User: The target is the coenzyme Q-binding protein COQ10 START domain-containing protein from Pseudomonadota.

Target sequence: MPKINKTSLVNHSSSSMYELVKNVDDYSKFLPMCVDSNSSEQDDGSIIATVDIVFKGLPFSFTTININQPQKKISMKLKKGPFKSMSGYWEFIKIDEKNSKINFFLEWSFKNFLIEKTTGYVFNELSESLMDAFIQQADKNGK

Starting minibinder: SDSLIDKMSDKELKKFGKKLEKLIKKQFKKGEFKKEFSKLLDELKRAFKNPKELREFLKNFIEN

Expert: Every structure and outcome discussed here is a computational prediction, not a measurement.

User: What does K7R do to the binder?

Expert: It is predicted to be harmless but no help, so the starting design stays. In the binder's opening loop, arginine forms the same salt bridges as lysine, with the target's D36 and D52. Either positive side chain seems to suit this acidic pair.

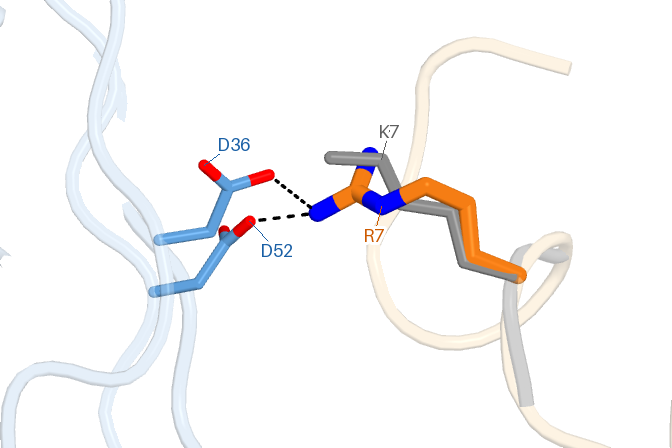
K7R beside target D36 and D52, with the old side chain gray, the new one orange and target residues blue. Each close-up shows one of several predicted models, with close polar atoms joined by dashes; the text goes by what most predictions agree on, which may be fewer bonds.

User: And L4F, in the same loop?

Expert: It is predicted to improve binding greatly, and this mutant becomes the best design so far. Leucine touches the target's D52, P59 and S61; phenylalanine keeps these and adds V35, V54 and F60. The larger ring probably covers this partly hydrophobic strand surface more fully. Binder F61 also gains a backbone hydrogen bond to target T119, while binder F16 shifts toward target V54 and G57.

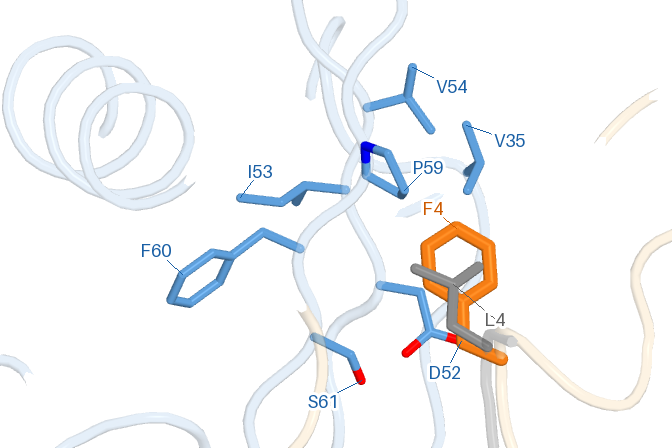
L4F with target V35, D52, V54, P59, F60 and S61.

User: With F4 in place, how does L23F+E63A fare?

Expert: It comes out behind in the prediction and is dropped. In the binder's first helix, position 23 keeps target T118 but trades Y121 for L58. In the third, A63 makes a backbone hydrogen bond with target G81, which glutamate only grazed. Binder F4, M8 and K19 each lose a contact, which may outweigh that bond, but neither replacement can be blamed individually.

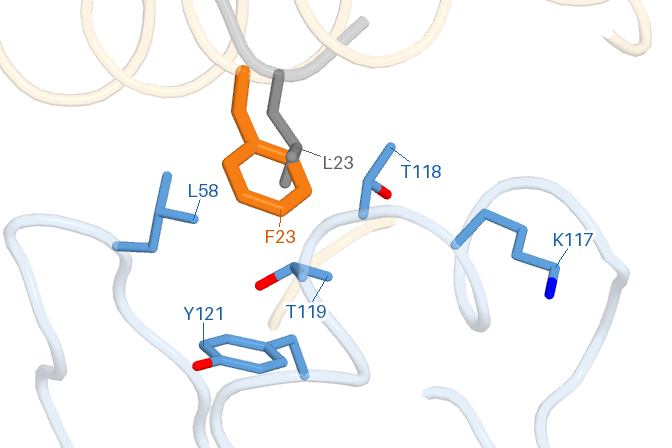
L23F with target L58, T118 and Y121.

User: What about F33H+L40W?

Expert: Predicted affinity is about the same, so neither is kept. Binder loop residue 33 still rests on target F113, and W40, in the second helix, reaches F113 as well as the L114 that leucine touched. Losses elsewhere, including binder Q27's hydrogen bond to the target's K117 backbone, may offset the extra packing.

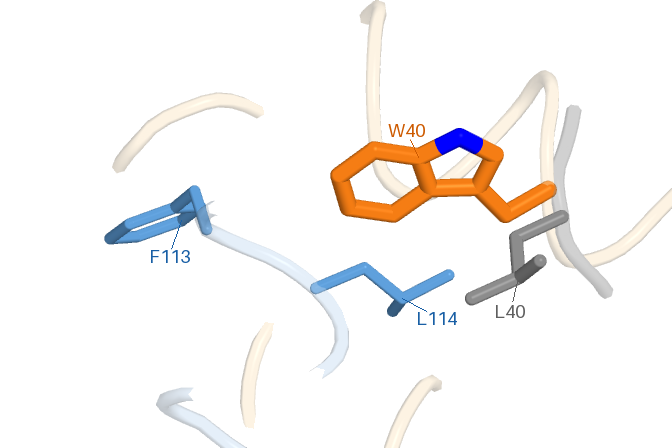
L40W with target F113 and L114.

User: Does I62V matter?

Expert: The predicted effect is neutral, and I62 stays. In the binder's third helix, valine packs against target P59 and F60 and hydrogen-bonds to S61 backbone to backbone, just as isoleucine does. The extra methyl group appears dispensable.

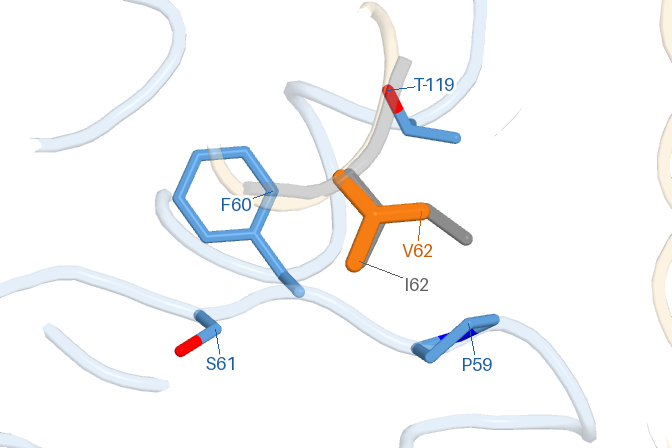
I62V with target P59, F60 and S61.

User: How about K7R+F16H?

Expert: The pair comes out ahead in the prediction and becomes the best design so far. In the F4 design, binder K7 pairs only with target D36, whereas R7 reaches D52 too. In the first helix, H16 gives up phenylalanine's packing on target V54 and G57, keeps P59, and hydrogen-bonds to the G57 backbone. A polar ring plausibly suits that exposed loop backbone. K7R made no difference earlier, which hints at H16, but that was without F4, so the credit stays with the pair.

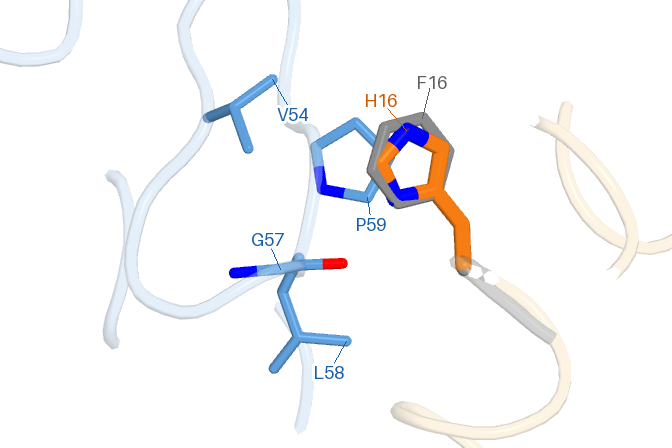
F16H with target V54, G57 and P59.

User: Building on that, what does K19T do?

Expert: It is predicted to impair binding and is set aside. Threonine in the binder's first helix touches target G57 and L58, as lysine does. Despite some new contacts elsewhere, binder L20 and L23 lose target T118, and binder F61 loses its bond to T119. The short, branched side chain may seat the helix differently.

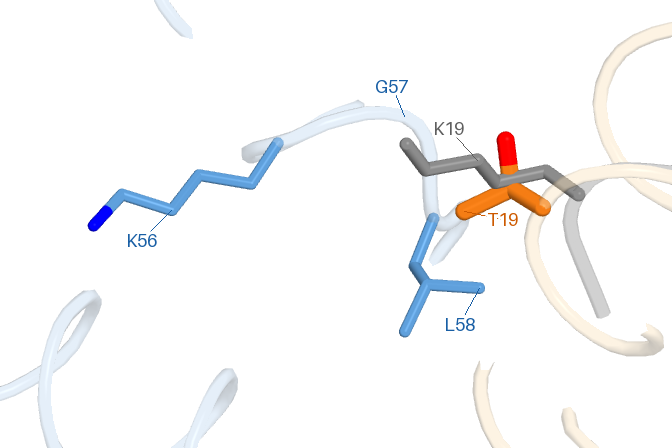
K19T with target G57 and L58.

User: And L23H+F61N?

Expert: Predicted affinity is much lower, so both are discarded. Binder H23 loses target Y121 while gaining L58 and a hydrogen bond to the K117 backbone. Binder N61, in the third helix, keeps target L114 and the backbone bond to T119 but loses I115. Placing polar groups against hydrophobic surface is probably costly, though each replacement's share is unknown.

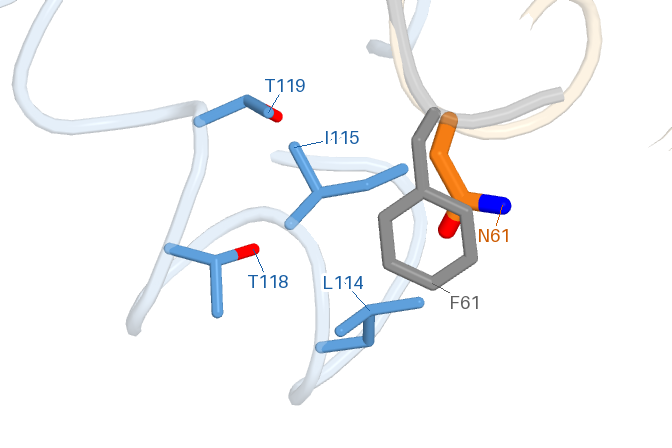
F61N with target L114, I115 and T119.

User: What happens with K19T+E36D?

Expert: The predicted effect is negative, and the best design so far stands. Binder T19 again keeps target G57 and L58. In the second helix, D36 lies against target F113 and L114, where glutamate only brushed L114. Binder L20 loses target T118, and binder F61 loses L114 and its T119 bond. The aspartate evidently does not rescue K19T.

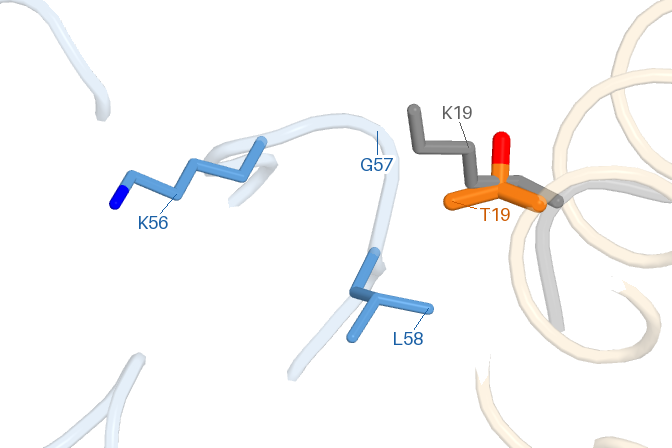
K19T with target G57 and L58.

User: How does F37M do?

Expert: It is predicted to be harmful, so F37 stays. From the binder's second helix, phenylalanine packs on target F113, L114 and K117; methionine keeps only L114 and adds T118. The L20 contact and F61 hydrogen bond disappear again. A broad, rigid ring probably fits this helical face better than a flexible chain.

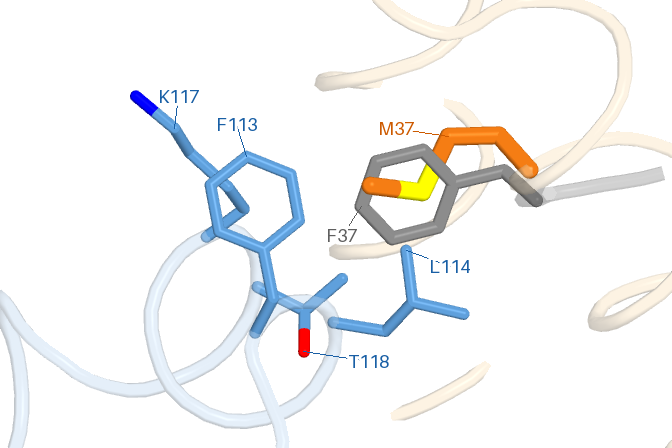
F37M with target F113, L114, K117 and T118.

User: And F28I?

Expert: The prediction is essentially unchanged, and the replacement is not kept. Neither side chain at this position in the binder's first helix makes steady contact with the target, which likely explains the indifference.

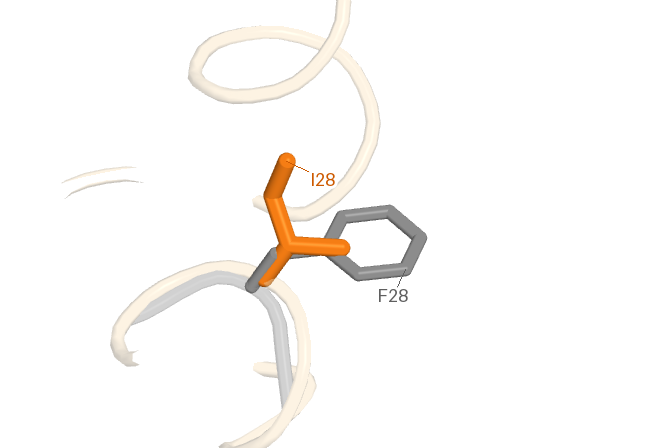
F28I, with no target residue close enough to be drawn.

User: What if F4L restores the original leucine?

Expert: Predicted affinity is lower, so F4 remains. Leucine holds on to target D52 and S61 but loses V35, V54, P59 and F60. Together with L4F, this supports the value of the ring's wider coverage.

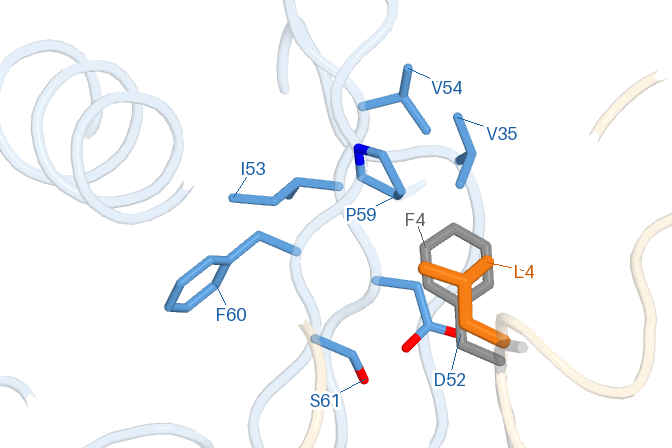
F4L with target V35, D52, V54, P59, F60 and S61.

User: What about R7F+N64R?

Expert: This mutant comes out far behind in the prediction and is rejected. It has no reliable bound arrangement, so its contacts cannot be described. Previously, binder R7 paired with target D36 and D52, and the terminal N64 made a backbone hydrogen bond to target K111. Phenylalanine cannot form salt bridges, and arginine might be repelled by K111; either or both could be responsible.

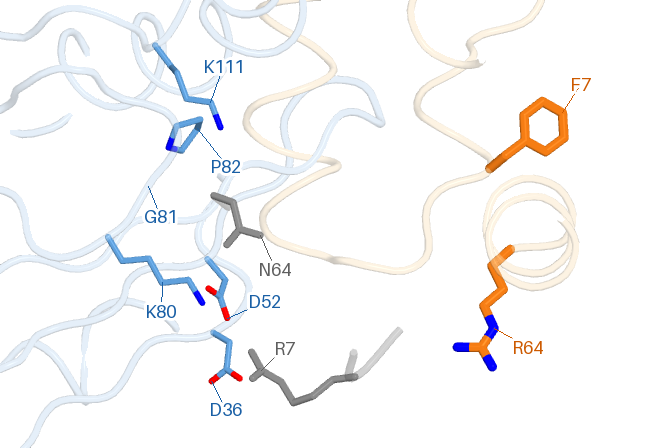
R7F+N64R laid onto the earlier design's pose, with target D36, D52, K80 and K111.

User: How does F33N fare?

Expert: It is predicted to impair binding, and F33 stays. Asparagine still touches target F113, but binder F4 loses target F60, L20 loses T118, and F61 loses its T119 bond. Since histidine was tolerated here alongside L40W, a ring against F113 may be what counts.

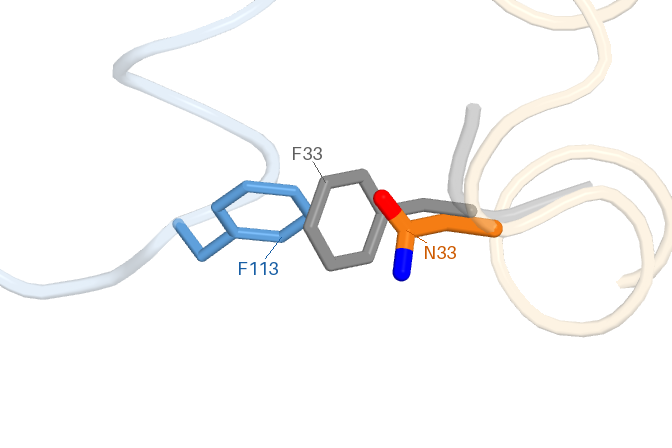
F33N with target F113.

User: And E36D by itself?

Expert: The predicted effect is negative, so E36 is retained. The binder's aspartate again meets target F113 and L114, and the same three contacts vanish as with F33N. Although others form, the shorter side chain may hold its charge too close to hydrophobic residues.

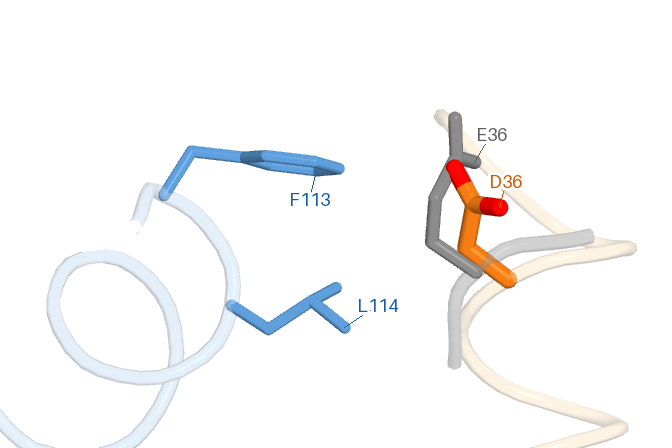
E36D with target F113 and L114.

User: What does F33H+I62F do?

Expert: It is predicted to be harmless, without a gain, and is not adopted. Binder H33 stays on target F113. Binder F62 keeps isoleucine's contacts and adds target L58 and T119, while binder L20 and L23 lose T118. These shifts may cancel out.

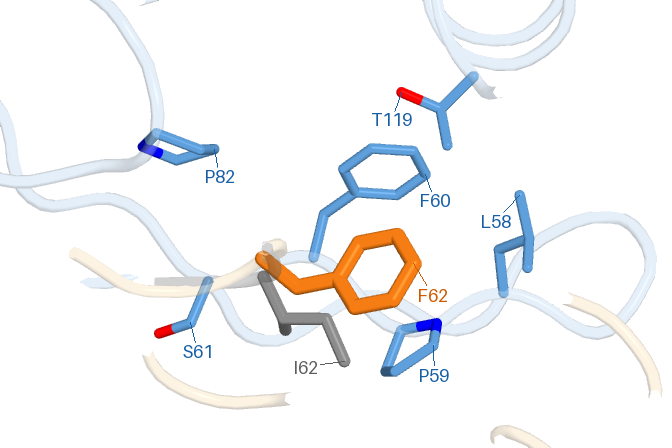
I62F with target L58, P59, F60, S61 and T119.

User: Which design is best overall?

Expert: The one carrying L4F+K7R+F16H, whose predicted affinity is much higher than the starting design's and whose interface is modelled with confidence.

Final sequence: SDSFIDRMSDKELKKHGKKLEKLIKKQFKKGEFKKEFSKLLDELKRAFKNPKELREFLKNFIEN

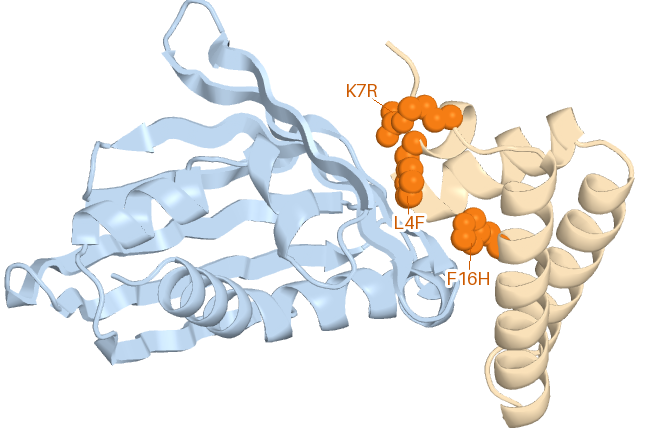
The final complex, with the target pale blue, the binder pale orange and side chains that differ from the start as orange spheres.

User: So what does this target want from a binder?

Expert: On the target's strands, the predictions favor phenylalanine at binder position 4, covering V35, V54, P59 and F60, and a positive side chain at 7, facing D36 and D52. Beside the target's G57 loop, they favor histidine at 16, judged together with R7, and lysine over threonine at 19.

On the target's helical face, from F113 to Y121, they favor phenylalanine at binder 37 and a ring at 33. L23 and F61 also look worth keeping, though they were changed only in pairs. Position 62 tolerates hydrophobic side chains of different sizes, and 28 accepts isoleucine.

The predictions argue against shrinking binder 4, 19 or 36, against F33N or F37M, against making 23 and 61 both polar, and against R7F+N64R. Extra contacts alone are no guide: several mutants predicted to be weaker gain some while losing binder F61's backbone hydrogen bond to target T119.